Interviewer: The target is transcription-repair coupling factor, possibly just one domain of it. Its site is mostly helical, with adjoining loops.

Target sequence: MSYTYLTAQQLAEKIQYDARTIRNQMKDSIFIEGVHYIRPFGGRKILFVWERIETEMLKFTGLSMDALQ

Starting minibinder, 77 residues: SRLERQIEKVRRAAPPELREDVERFLEVVRRSGLSEIKKLWSLFLAYLALERLAAGEISAEKVARILRKRIEHIRAQ

Structure prediction before any mutation:
């Protein structure tokens, strides 16, 4: 399975949200490193794993992000 | 409605010690001027936090703090 890796800005665009809010939500530690996001260089840079986030949103809503629009 | 269905899902996931914090959060989301997708995203994150609590991965105090931060953020919009 090939994963789609998104910056906070790219994730925000997919869910029609602002990137600042997404970055603040990372600070809450709700998302799990290695599951919902990775640090590809071991530093501050993070990439969200879209398919993992989408799967959990589908479980919550029963609908894809596209259907919620 | 879809929003009310997801609100109820979050409410039902709340343990007794978080009932007041969860209810306040849900009311703030419902009354907010956020778009429906932003409301659903906020509810999703709260639900995910409650699932981690139920799995023993984070504390109820941590979840309460997360919910209060979300309330403050939404009210500042």
């Amino acid at each position: 399975m090939s994963y789609t890796y998104l910056t906070a800005q790219q994730l925000a665009e997919k869910i029609q949200y602002d990137a600042r809010t997404i970055r603040n939500q990372m600070k809450d530690s709700i998302f799990i490193e290695g599951v919902h996001y990775i640090r590809p260089f071991g530093g501050r840079k993070i990439l969200f794993v879209w398919e993992r986030i989408e799967t959990e949103m589908l479980k919550f809503t029963g609908l894809s992000m596209d259907a919620l629009q | 409605s879809r929003l009310e269905r997801q609100i109820e899902k979050v409410r039902r996931a709340a343990p007794p010690e978080l009932r007041e914090d969860v209810e306040r959060f849900l009311e703030v989301v419902r009354r907010s001027g956020l778009s429906e997708i932003k409301k659903l995203w906020s509810l999703f994150l709260a639900y995910l936090a409650l699932e981690r609590l139920a799995a023993g991965e984070i504390s109820a105090e941590k979840v309460a703090r997360i919910l209060r931060k979300r309330i403050e953020h939404i009210r500042a919009q």

How do they meet?

Designer: The binder's third helix lies across a largely hydrophobic surface, flanked by helix 1 at target Phe60 and helix 4 at target Asp28. All structures and binding effects here, however believable, are computed rather than measured.

Interviewer: Take I66A+R70I. In binder helix 4, Ile66 rests on target Asp28 and Ile30, while Arg70 only grazes the target. What happens?

Designer: Predicted binding is far weaker, with no reliable pose. Alanine may leave a gap over Ile30, though the two changes cannot be separated.

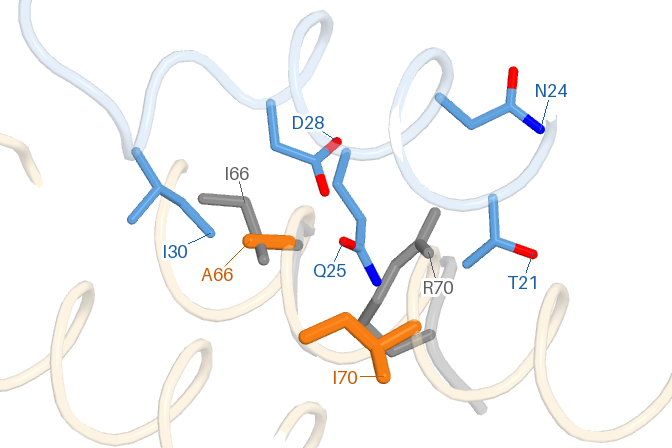
I66A+R70I overlaid on the earlier pose near target Asp28 and Ile30, with old side chains gray, new ones orange and target residues blue. Throughout, dashed lines are the polar contacts of just the one model drawn; a bond that most other predictions lack is treated as absent in the text.

Interviewer: And Q6E+V10T? Binder Gln6 and Val10 both touch target Phe60, and Gln6 hydrogen-bonds to its backbone.

Designer: It scores far below the start, and its placement is uncertain. Added polarity probably suits that aromatic ring poorly.

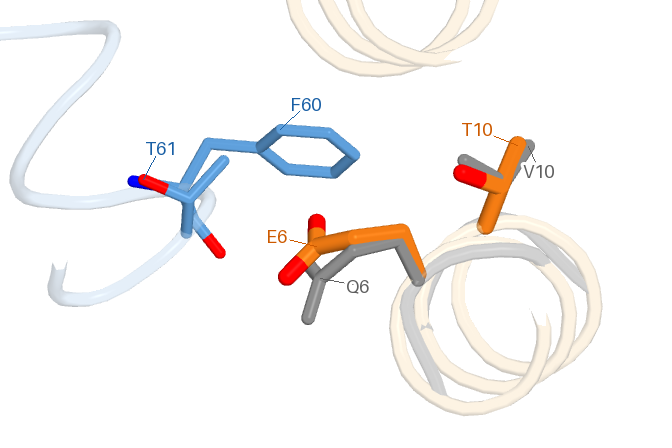
Q6E+V10T overlaid on the earlier pose beside target Phe60 and Thr61.

Interviewer: What about F44W+L48Q+R70L+H73E? Binder Phe44 meets target Glu56, Met57 and Phe60, and Leu48 covers target Ile30 and Phe31. Binder Arg70 and His73 make little contact.

Designer: It scores about level, so the start remains the current lead. In a shifted pose, Trp44 adds target Phe31 and Ile53, Gln48 loses Phe31, and Leu70 and Glu73 reach target Tyr17. Glu73 also approaches the like charge of target Asp18, so gains and costs may cancel.

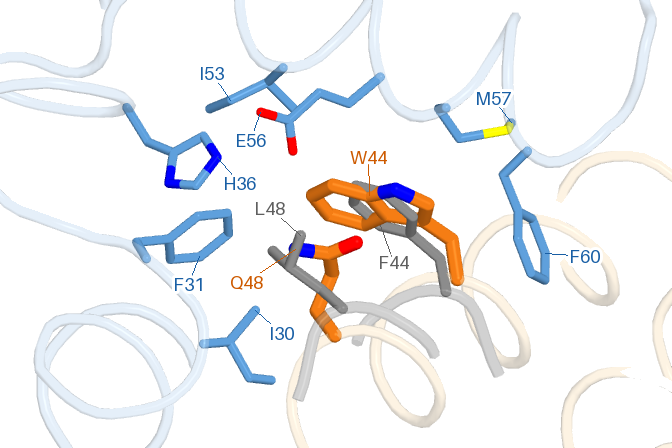
F44W+L48Q among target Ile30, Phe31, Ile53 and Phe60.

Interviewer: How does R52Y fare? Binder Arg52 hydrogen-bonds to the backbone of target Ser29 and Ile30 and leans on Ile32.

Designer: It underperforms in silico, without a dependable pose. Tyrosine probably cannot reproduce arginine's multiple hydrogen bonds to that loop.

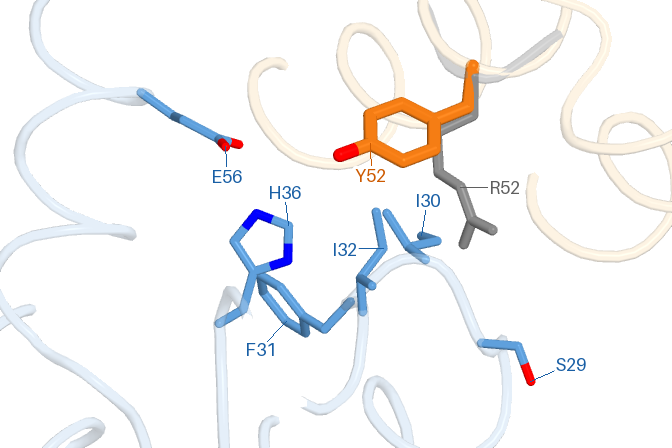
R52Y overlaid on the earlier pose near target Ser29, Ile30 and Ile32.

Interviewer: Consider K9V+V10L+L48W+A49V. Binder Lys9 bonds to the backbone of target Lys59 and Phe60, Val10 touches Phe60, and Leu48 and Ala49 sit against target Ile30.

Designer: This variant is predicted to bind far more weakly, and no clear arrangement emerges. Crowding or lost hydrogen bonds could be responsible.

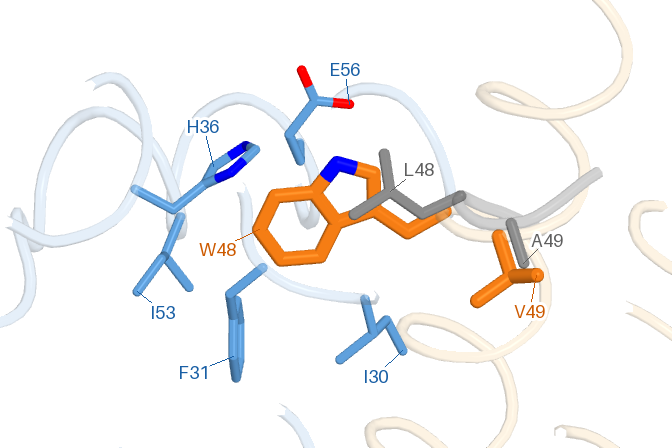
L48W+A49V beside target Ile30 and Phe31.

Interviewer: And S42D+R70Q? Binder Ser42 brushes target Tyr17, and Arg70 skims target Thr21, Gln25 and Asp28.

Designer: Predicted binding is stronger, making this the current lead. Both new side chains lie against Tyr17, and Gln70 bonds to the backbone of target Asp18. Engaging this edge may outweigh binder Trp41 losing target Gln25 and Phe31.

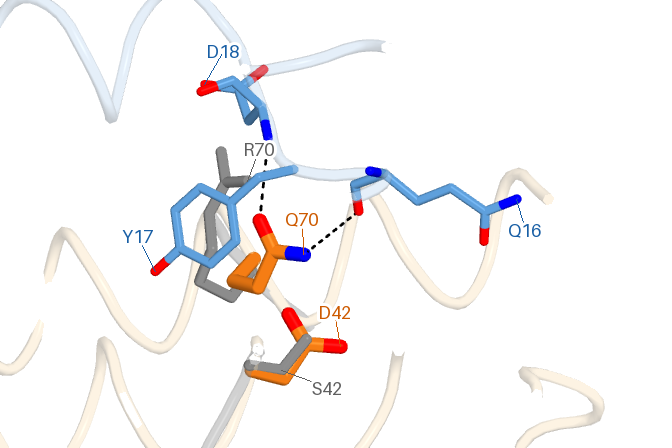
S42D+R70Q near target Tyr17 and Asp18, with the old binder overlaid on the new pose.

Interviewer: What of Q6M+K9S? In this lead, binder Gln6 and Lys9 both touch target Phe60, with Gln6 still bonded to its backbone.

Designer: It scores far below the current lead. The pose shifts, Met6 keeps the packing without the bond, and Ser9 hardly reaches Phe60. Helix 1 probably loses its grip.

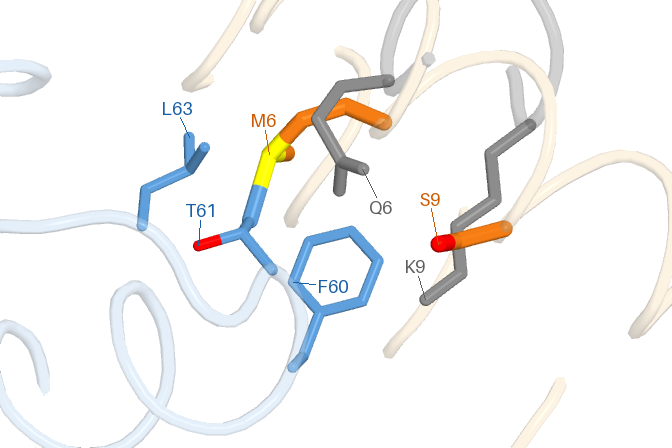
Q6M+K9S beside target Phe60, Thr61 and Leu63.

Interviewer: Take R5A+I37Q+L40E+I58M. Binder Leu40 contacts target Thr61, Ile58 grazes target Asp28 and Ser29, and Arg5 and Ile37 lack steady partners.

Designer: It outperforms the current lead in silico, and all four changes carry forward. Gln37 bonds to the backbone of target Ile15, Ala5 meets target Ser64 and Leu68, and Glu40 and Met58 make only glancing contact. Binder Trp41 also gains target Leu11 and Ile22. The new bond and packing may help, but no single change can take credit.

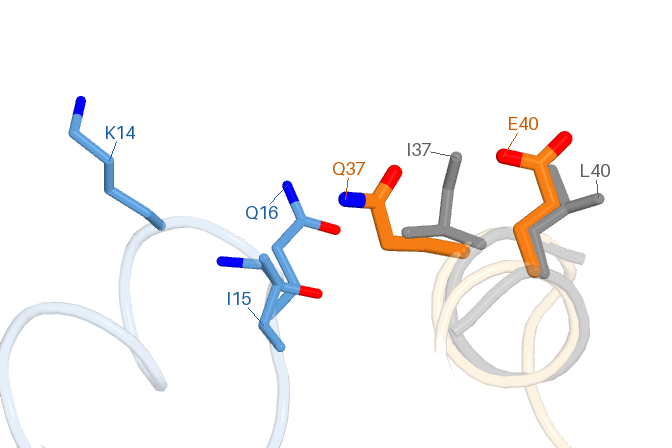
I37Q+L40E with target Lys14, Ile15 and Gln16, the old binder overlaid on the new pose.

Interviewer: What does W41T do? Binder Trp41 now sits among target Leu11, Ile15, Tyr17, Ile22, Phe31, Ile53 and Met57, and hydrogen-bonds to Gln25.

Designer: It is predicted to weaken binding greatly. Thr41 reaches only Tyr17, presumably leaving a hydrophobic pocket unfilled.

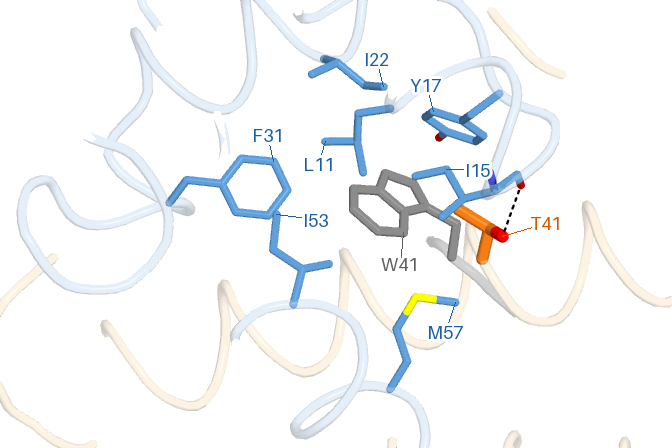
W41T among target Leu11, Tyr17, Ile22 and Phe31.

Interviewer: And Q6H+F44M+R52Y+I66E? Binder Gln6 and Phe44 touch target Phe60, while Arg52 and Ile66 hold the stretch around target Ile30.

Designer: The variant scores far below the current lead and has no trustworthy pose. R52Y already scores poorly alone, and Glu66 may add repulsion from target Asp28.

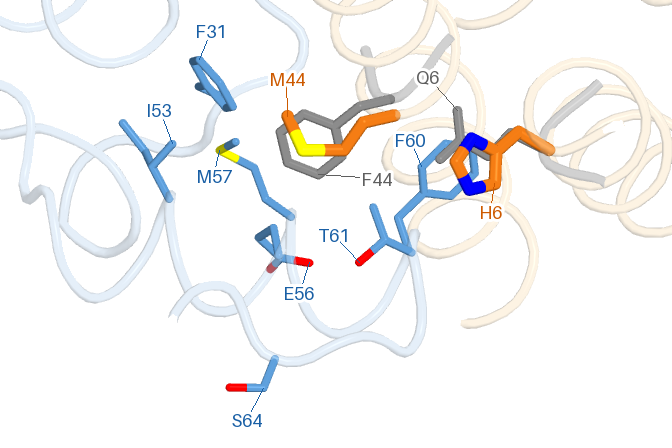
Q6H+F44M near target Phe31, Met57 and Phe60.

Interviewer: How about K9F+R12Y+W41A+D42F? Binder Lys9 bonds to the target backbone, Arg12 grazes target Ala67, Trp41 fills its pocket, and Asp42 now bonds to target Tyr17 and Gln25.

Designer: Predicted binding is much weaker. Phe9 and Phe42 pack without those bonds, Tyr12 finds no steady partner, and Ala41 touches only Tyr17. The emptied pocket is a likely contributor.

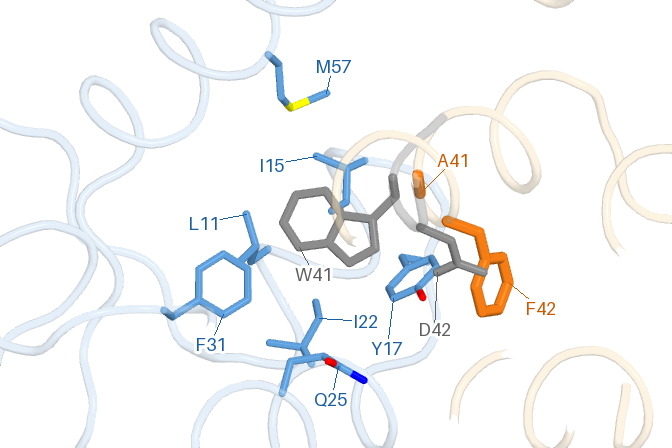
W41A+D42F among target Ile15, Tyr17, Gln25 and Phe31.

Interviewer: What happens with W41F+R52Q, which replaces the binder's pocket tryptophan and the arginine bonded to target Ser29 and Ile30?

Designer: It underperforms by a wide margin in silico, with its placement unresolved. Phenylalanine lacks tryptophan's size and hydrogen-bond donor, and glutamine is shorter than arginine. Either could matter.

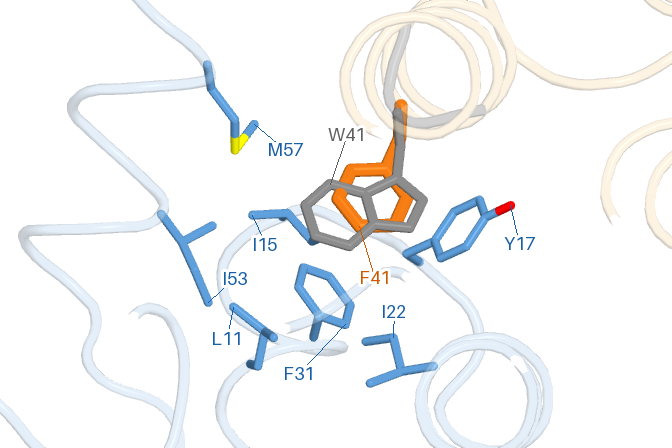
W41F among target Ile15, Tyr17, Ile22 and Phe31.

Interviewer: Consider R12K+Q37F+D42L+Q70F. Binder Arg12 makes little contact, whereas Gln37 bonds to target Ile15, Asp42 to target Tyr17 and Gln25, and Gln70 now to Gln25.

Designer: It is predicted to bind far more weakly, without a reliable pose. Hydrophobic side chains cannot make those hydrogen bonds, which may explain the drop.

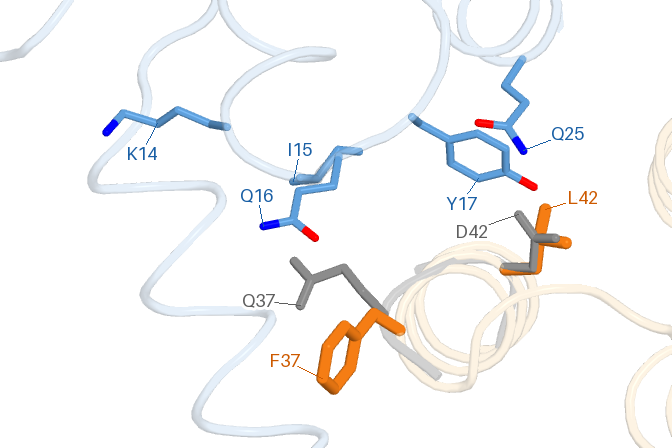
Q37F+D42L overlaid on the earlier pose near target Ile15, Tyr17 and Gln25.

Interviewer: And L34F+D42H+L48M+M58I? Binder Leu34 and Met58 skim the target, Asp42 bridges target Tyr17 and Gln25, and Leu48 covers target Ile30 and Phe31.

Designer: This scores far below the current lead. His42 keeps Tyr17 but loses Gln25, Met48 adds target Glu56, and Phe34 and Ile58 make little or no contact. Binder Arg52 loses its bond to Ile30. Lost bonds may contribute, but the contacts don't fully explain so large a fall.

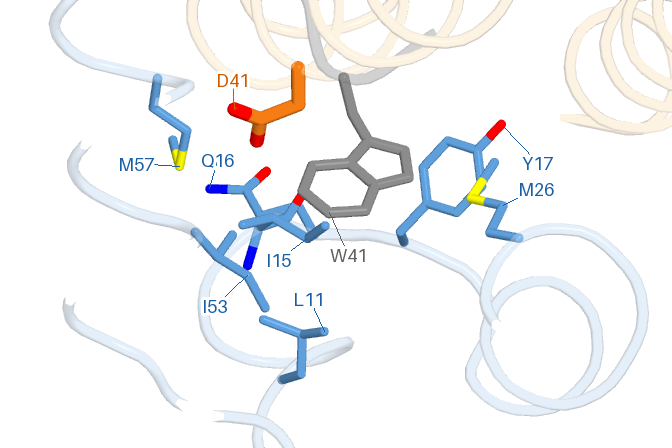
W41D among target Leu11, Ile15, Tyr17 and Met57.

Interviewer: One variant comes just before that one, from the same lead: K9M+W41D. Binder Lys9 bonds to the backbone of target Lys59 and Phe60, and Trp41 occupies the pocket. How does it fare?

Designer: Predicted binding is far weaker. Met9 keeps the packing but loses the bonds, and Asp41 touches only target Ile15. A small, charged side chain probably suits this greasy pocket poorly.

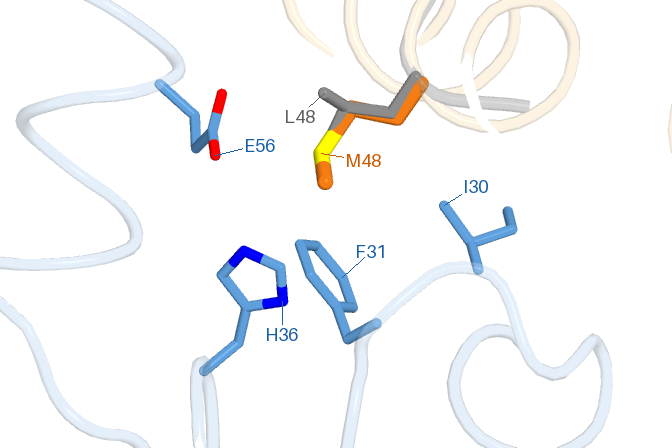
L48M beside target Ile30, Phe31 and Glu56.

Interviewer: What about H73R? Binder His73 now touches and hydrogen-bonds to target Thr21.

Designer: It is predicted to bind more tightly and becomes the current lead. Arg73 stays against Thr21 but bonds to target Tyr17 instead, plausibly thanks to its longer reach.

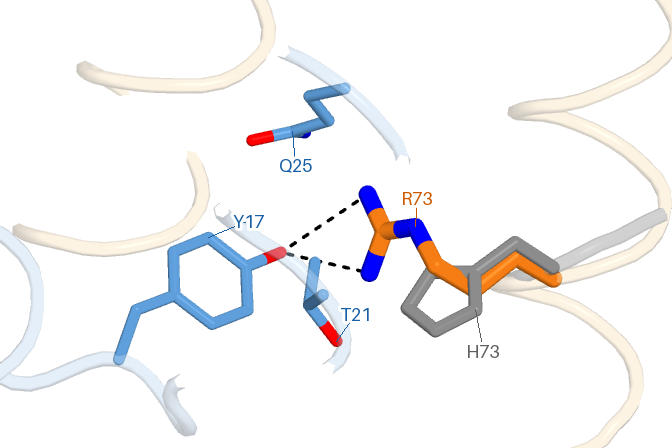
H73R near target Tyr17, Thr21 and Gln25.

Interviewer: Which design is best overall?

Designer: That one, which carries R5A+I37Q+L40E+S42D+I58M+R70Q+H73R. It scores far above the start, and its interface is confidently predicted.

Final sequence: SRLEAQIEKVRRAAPPELREDVERFLEVVRRSGLSEQKKEWDLFLAYLALERLAAGEMSAEKVARILRKQIERIRAQ

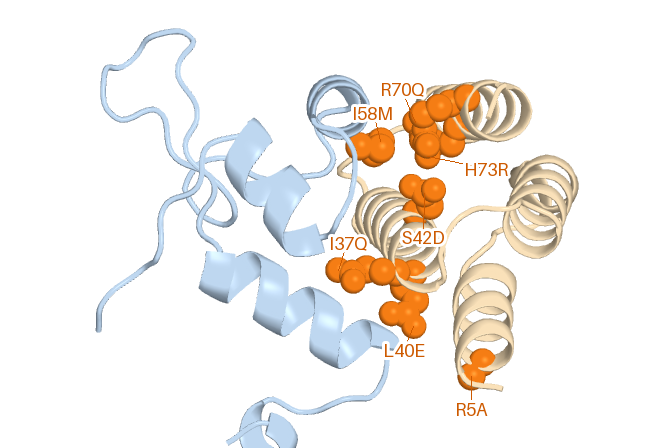
The final complex, with the target pale blue, the binder pale orange and side chains that differ from the start as orange spheres.

Interviewer: So what does this target want from a binder?

Designer: The predictions favor a hydrophobic center with a hydrogen-bonding rim. Single changes give the clearest evidence: tryptophan at binder position 41 to fill the pocket, arginine at 52 for the backbone of target Ser29 and Ile30, and arginine at 73 to reach target Tyr17.

Grouped changes suggest polar Gln37, Asp42 and Gln70 on the binder's rim, an aromatic residue at 44, and nonpolar Leu48, Ala49 and Ile66 over target Ile30. They also favor keeping binder Gln6, Lys9 and Val10 around target Phe60. The predictions argue against shrinking or charging the pocket residue, and against trading the rim's hydrogen bonds for hydrophobic bulk.